The starting design is a 63-residue minibinder that lays two helices across strands and loops of dUTP diphosphatase from Deinococcus.

Target: MEAHRQHPTMEIQLPSRGSRHSAGYDLHTPTAFMLVPGATTVIVTDLKAYMLPDEVLSVFPRSSVGLRGVMLSNTVGIVDADYYANADNDGNIRLSLHNIGPKPFTARAGDRIAQAVFTKYLLADGDDFAAGPQRQGGHGHTGR

Starting design: MTREEREELIAFLRELLRSAPEEIRAAIENGASPENVAYLIENFAQASDYLLELLREQAADDR

Co-folded model of the target and the binder:
């Protein structure tokens, strides 16, 4: 993953895995925030992820954040290879967080709030990556 | 919440709101989309409202 600077008030912390056999990369918030019960906010991570066409990055709340009642509004974030360097935001990964818990959630700048896992994925029967010039788009649009 | 939890949250929110103008200005200067700036502003507005509620509760308890 690479840094994308939108938050000049802190250094961007690149993701790391917590241990040798941990699958998830910790994602940090560049800014402090509070999320009251029932509220949603968007955290812009200032990270972008480069992947091969058959790879996907799945984004989840970190376990401790989920236990505090905070979820991703879209349940699981899907970041595919076509998101990298896109014309709208250069591939800057955003986290939409929703507090379903009874208490306010607070985070300080640099806190770990999410985790991300790289995996390979399969195409549906009768599909392939070489199908056409990408008119059906990137990942999630397999062409056909 | 306990009195200590409220005091800690008040301190957190004061610091958060103190940084808000610079965070907003920096986001705009670094090309944040209008939608992302709006999320940032809305989060600071909610923080401000919550701080006010905590300060009212503190004043009532201190009576």
């Amino acid at each position: 993953m690479e840094a994308h600077r939108q938050h000049p008030t802190m250094e961007i912390q690149l993701p790391s895995r917590g241990s040798r056999h941990s699958a998830g990369y910790d994602l940090h918030t560049p800014t402090a925030f509070m999320l009251v019960p029932g509220a949603t906010t968007v955290i812009v991570t200032d990270l972008k992820a480069y992947m091969l066409p058959d790879e996907v990055l799945s984004v989840f709340p970190r376990s401790s954040v989920g236990l505090r009642g905070v979820m991703l509004s879209n349940t699981v974030g899907i970041v595919d290879a076509d998101y990298y360097a896109n014309a709208d935001n250069d591939g800057n990964i955003r986290l939409s967080l929703h507090n379903i818990g009874p208490k306010p959630f607070t985070a300080r700048a640099g806190d770990r709030i999410a985790q991300a896992v790289f995996t390979k994925y399969l195409l549906a029967d009768g599909d392939d990556f070489a199908a056409g010039p990408q008119r059906q788009g990137g990942h999630g649009h397999t062409g056909r | 919440m306990t009195r200590e939890e409220r005091e800690e949250l008040i301190a957190f929110l004061r610091e958060l709101l103190r940084s808000a103008p610079e965070e907003i200005r920096a986001a705009i200067e670094n090309g944040a989309s209008p939608e992302n700036v709006a999320y940032l502003i809305e989060n600071f507005a909610q923080a401000s409202d919550y701080l006010l509620e905590l300060l009212r509760e503190q004043a009532a308890d201190d009576r």

On the binder's first helix, Phe12, Leu13 and Leu16 cover target residues Ala32 to Met34. On the second, Asn36, Tyr39 and Tyr50 meet target Val44, Val42 and Val36, respectively. All structures and binding outcomes here are computational predictions, not measurements. Each trial makes one substitution in the template, the best binder so far.

## Trial 1: Phe12 to Ile

Phe12 rests against target Phe33, Thr106, Ala107 and Arg108. With Ile, predicted binding goes down. Only the Thr106 contact survives, suggesting that the smaller, branched side chain cannot span this patch as the ring does.

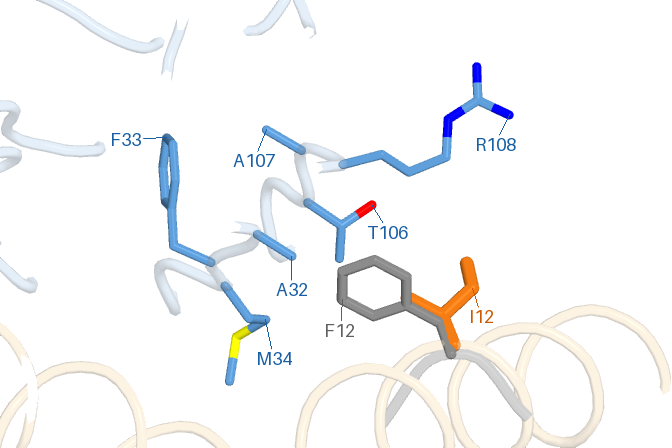
Phe12 (gray) to Ile (orange), with target residues in blue, including Phe33 and Thr106. Only one of the repeated predictions is pictured each time, with dashes for its possible hydrogen bonds; the text goes by what most predictions agree on, which may be fewer bonds.

## Trial 2: Asn36 to Asp

Asn36 touches target Val44 and hydrogen-bonds to target Arg94. The Asp variant is predicted to bind better and becomes the template. It keeps the Val44 contact and forms a salt bridge with Arg94, probably gaining electrostatic attraction with little change in shape.

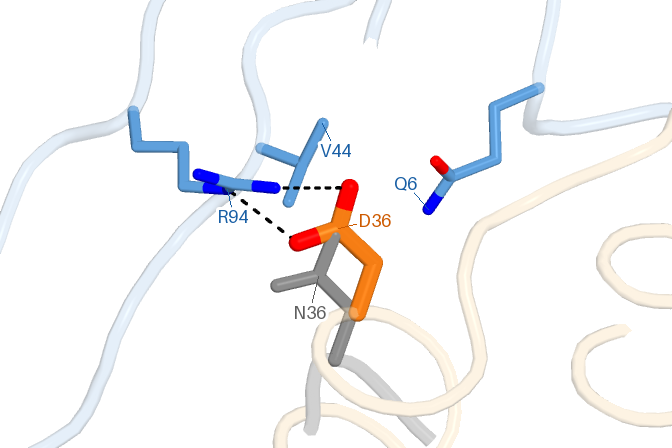
Asn36 to Asp, beside target Val44 and Arg94.

## Trial 3: Asn43 to Phe

In this template, Asn43 of the second helix lies against target Phe33. Far worse binding is expected with Phe. The variant cannot be placed reliably on the target, so no contacts explain the loss.

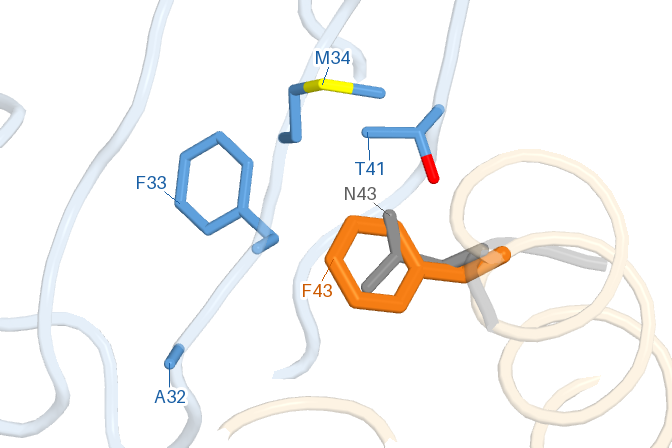
Asn43 to Phe, overlaid on the template's pose near target Phe33 and Met34.

## Trial 4: Gln46 to Met

Gln46, on the second helix, only grazes target Met34, Ala39 and Thr40. With Met, computed binding goes up, and the substitution is kept. Met46 settles against target Met34, Leu35, Val36 and Ala39, a nonpolar patch that likely prefers a flexible hydrophobic chain to an amide. Binder Glu23 also gains a hydrogen bond to target Thr31.

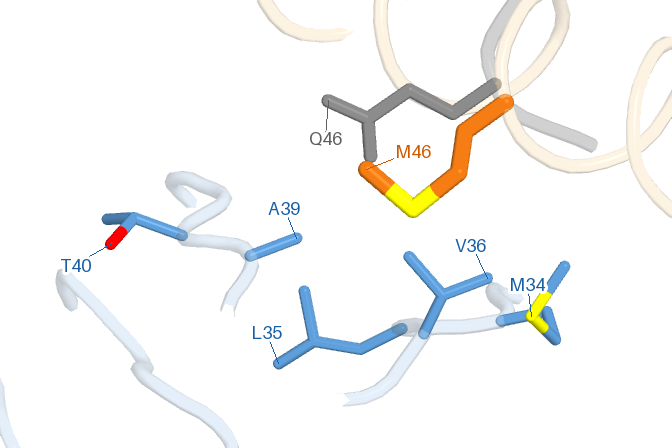
Gln46 to Met, beside target Met34, Leu35, Val36 and Ala39.

## Trial 5: Ala27 to Phe

Ala27, on the first helix, brushes target Gln6. The Phe variant is predicted to bind about the same, so the template stands. The ring reaches target Gln6, His7 and Val44, but binder Glu23 loses its hydrogen bond, which may offset the added packing.

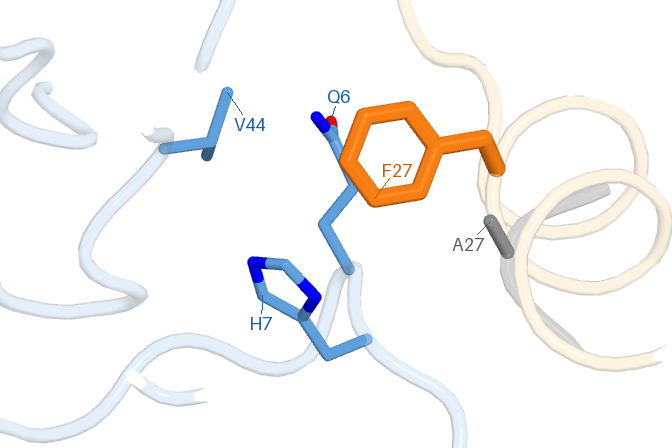
Ala27 to Phe, near target Gln6, His7 and Val44.

## Trial 6: Tyr39 to Asp

Tyr39 leans on target Val42. Worse binding is expected with Asp, although it still touches Val42 and adds a salt bridge to target Arg94. Since binder Asp36 already pairs with that arginine, another acid probably cannot repay the loss of the ring's broad surface.

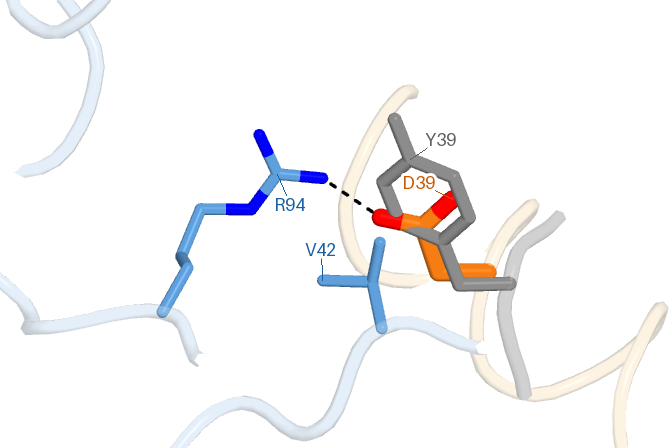
Tyr39 to Asp, beside target Val42 and Arg94.

## Trial 7: Ala26 to Thr

Ala26, on the first helix, sits against target Pro8. With Thr, predicted binding stays about level, and Ala is retained. Thr meets the same proline, and its hydroxyl apparently finds nothing to add.

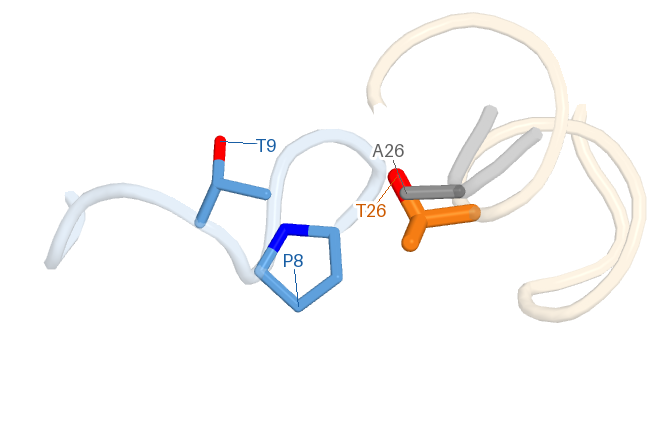
Ala26 to Thr, near target Pro8 and Thr9.

## Trial 8: Leu16 to Trp

Leu16 covers target Ala32 and Phe33. The Trp variant is predicted to bind far worse. Trp keeps both contacts, reaches target Met34 and hydrogen-bonds to the Ala32 backbone, but the binder shifts, losing contacts with target Gln6 and Pro8 while making others. The bulky indole seems to fit only by displacing its own helix.

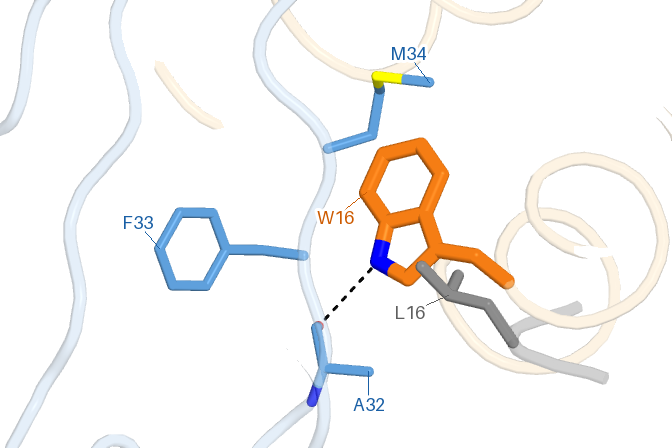
Leu16 to Trp, beside target Ala32, Phe33 and Met34.

## Trial 9: Glu35 to Arg

Glu35, on the second helix, forms a salt bridge with target Arg94. Better binding is expected with Arg, and this variant becomes the template. Arg35 puts a positive charge near Arg94, which would ordinarily repel it, so the contacts do not explain the gain.

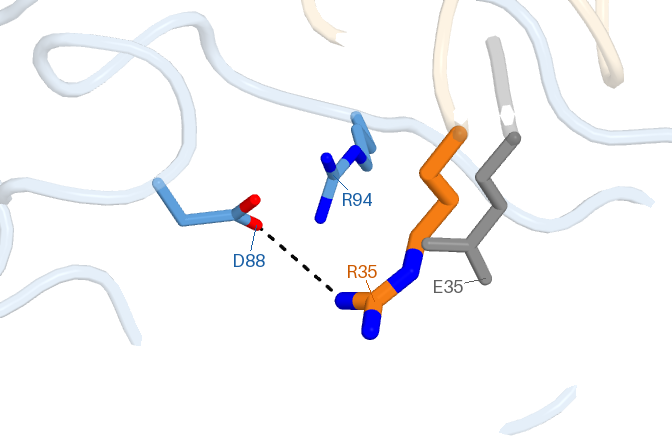
Glu35 to Arg, near target Asp88 and Arg94.

## Trial 10: Ala47 to Ile

Ala47, on the second helix, just reaches target Met34. With Ile, computed binding drops sharply. Ile engages target Phe33 and Met34, but binder Phe12 loses target Phe33 and Ala107, and binder Leu13 loses Met34. Despite new contacts elsewhere, the extra bulk appears to crowd out the first helix.

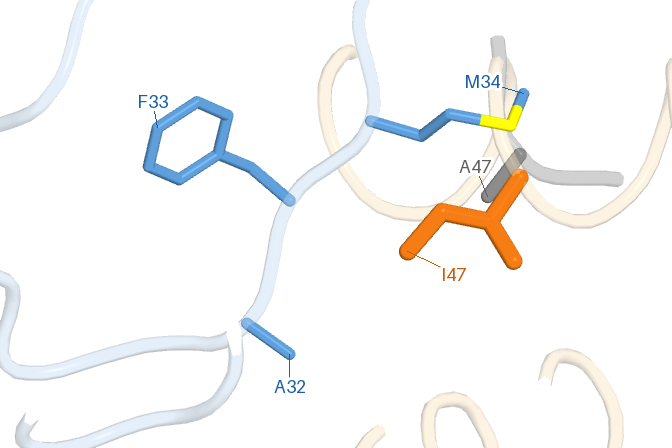
Ala47 to Ile, beside target Phe33 and Met34.

## Trial 11: Glu22 to Gln

Glu22, on the first helix, makes marginal contact with target Thr9. The Gln variant is predicted to bind about the same and is not kept. Gln has no lasting partner on the target, suggesting that this peripheral charge matters little.

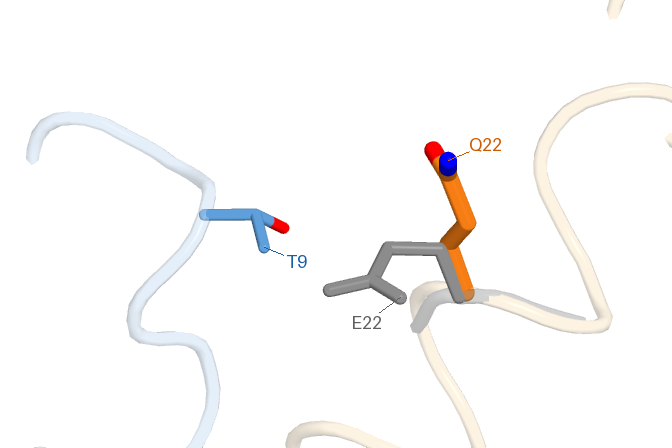
Glu22 to Gln, near target Thr9.

## Trial 12: Ala27 to Phe

This substitution recurs in the template carrying Arg35, where Ala27 rests on target Gln6. Roughly equal binding is again expected, and Ala stays. Phe touches target Gln6, His7 and Val44, this time with no loss elsewhere, so the added packing itself is probably worth little.

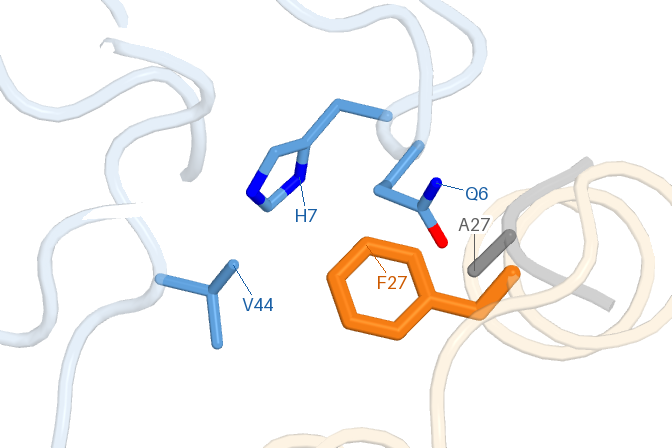
Ala27 to Phe, beside target Gln6, His7 and Val44.

## Trial 13: Ala26 to Gly

Ala26 presents its methyl group to target Pro8. With Gly, predicted binding holds about steady, and the template is unchanged. Gly only skims target Gln6 and Pro8, while binder Glu23 moves its hydrogen bond from target Thr31 to Thr9. Position 26 seems tolerant of small residues.

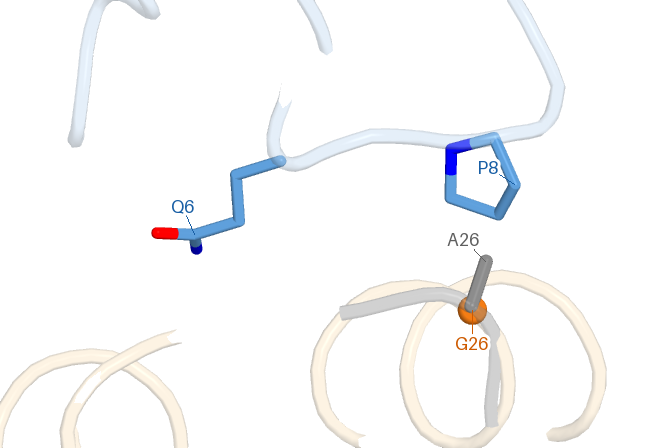
Ala26 to Gly, near target Gln6 and Pro8.

## Trial 14: Met46 to Ile

Met46 spans target Met34, Leu35, Val36 and Ala39. The Ile variant is predicted to bind worse. Ile keeps only a glancing contact with Met34, and binder Asn43 loses a hydrogen bond to target Thr41. Since both polar Gln and shorter Ile trail Met, the site likely needs reach as well as hydrophobicity.

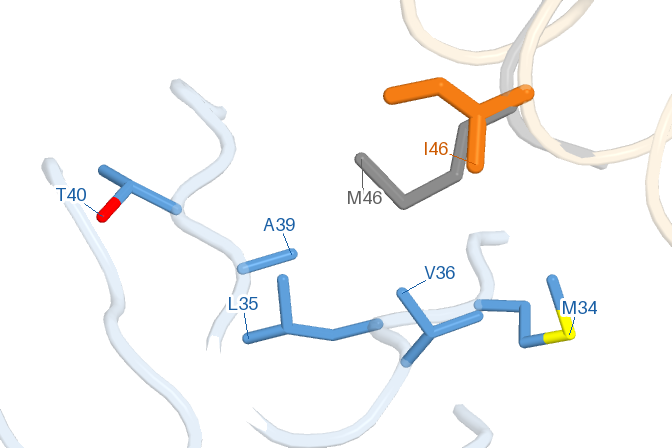
Met46 to Ile, beside target Met34, Leu35, Val36 and Ala39.

## Trial 15: Asp36 to Tyr

Asp36 touches target Val44 and pairs with target Arg94. Much weaker binding is expected with Tyr. The ring lies on target Val42 and Val44, but the salt bridge disappears, as do binder contacts with target Thr31 and Gln6. Together, Asn, Asp and Tyr suggest that this position needs a compact partner for Arg94.

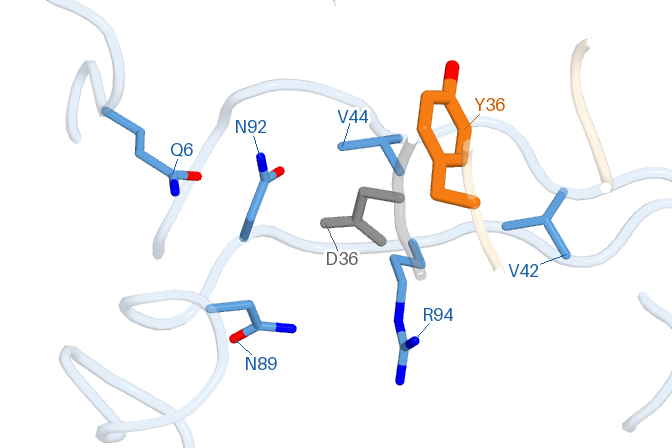
Asp36 to Tyr, near target Val42, Val44 and Arg94.

## Trial 16: Glu23 to Phe

Glu23, on the first helix, hydrogen-bonds to target Thr31. With Phe, modelled binding goes down. The ring touches Thr31 but cannot replace that bond, and the binder loses contacts with target Pro8 and Gln6. A polar link may help seat this part of the helix.

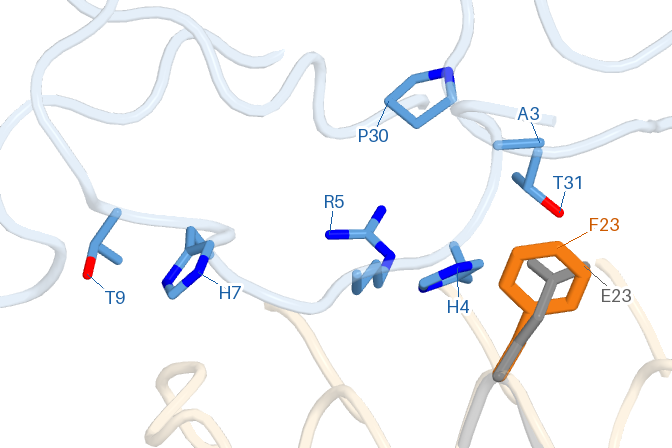
Glu23 to Phe, near target Thr9, Pro30 and Thr31.

## Trial 17: Leu9 to Ala

Leu9, on the first helix, lightly contacts target Pro104 and Thr106. The Ala variant is predicted to bind worse. Ala makes no consistent target contact; Leu may shield the edge of the interface or support the binder's own fold.

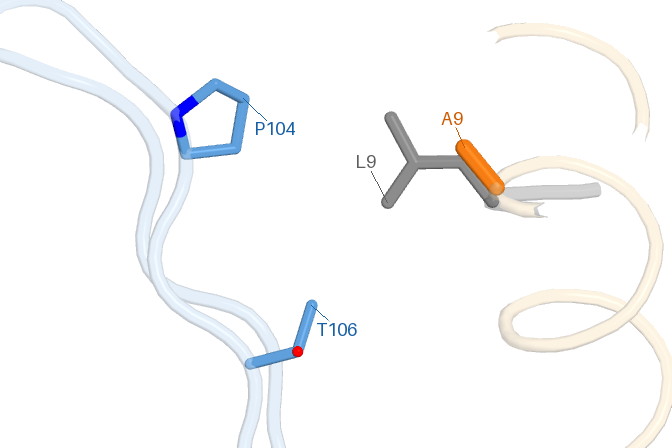
Leu9 to Ala, near target Pro104 and Thr106.

## Trial 18: Asn43 to Phe

Asn43 now hydrogen-bonds to target Thr41 and the backbone of target Val42. Far worse binding is expected with Phe, as before. Again no dependable arrangement emerges, though a large nonpolar ring plausibly fits poorly where a small amide meets the strand.

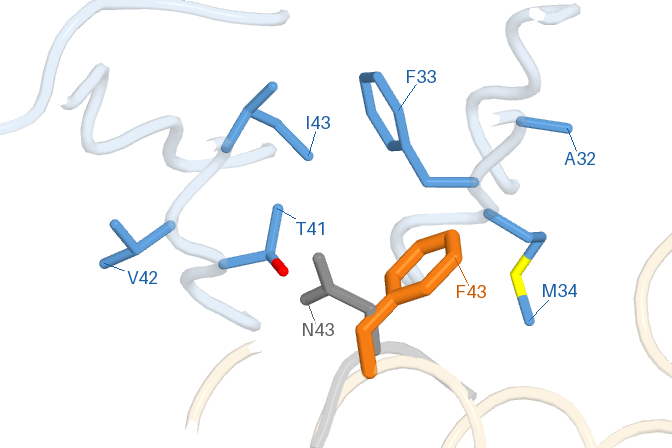
Asn43 to Phe, overlaid on the template's pose near target Thr41 and Val42.

The best design carries Asn36 to Asp, Gln46 to Met and Glu35 to Arg. It is predicted to bind far better than the starting design, with a confidently modelled interface.

Final design: MTREEREELIAFLRELLRSAPEEIRAAIENGASPRDVAYLIENFAMASDYLLELLREQAADDR

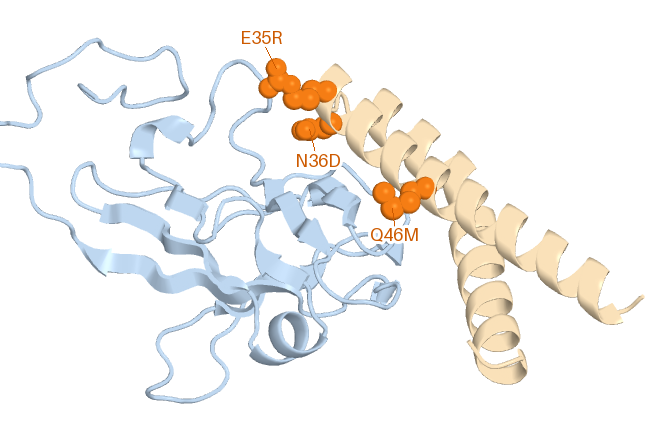
The final complex, with the target pale blue, the binder pale orange and the substituted side chains as orange spheres.

Against this target, the predictions favor a binder that surrounds the strand from target Phe33 to Val36 with well-fitted hydrophobic side chains: an aromatic ring at position 12, a medium-sized Leu at 16 and a long, flexible Met at 46. Small Ala at 47 appears to leave them room, and Leu is preferred to Ala at 9. Binder Leu13 and Tyr50 also cover this strand but are untested.

The favored polar contacts join binder Asp36 to target Arg94, binder Asn43 to target Thr41 and Val42, and binder Glu23 to target Thr31. Tyr is preferred to Asp at binder position 39, and Arg to Glu at 35, the latter for no evident reason. Positions 22, 26 and 27 tolerate the substitutions tried without benefiting. Above all, the predictions argue against extra bulk at 16, 36, 43 and 47, where a larger side chain can cost far more than any contacts it gains.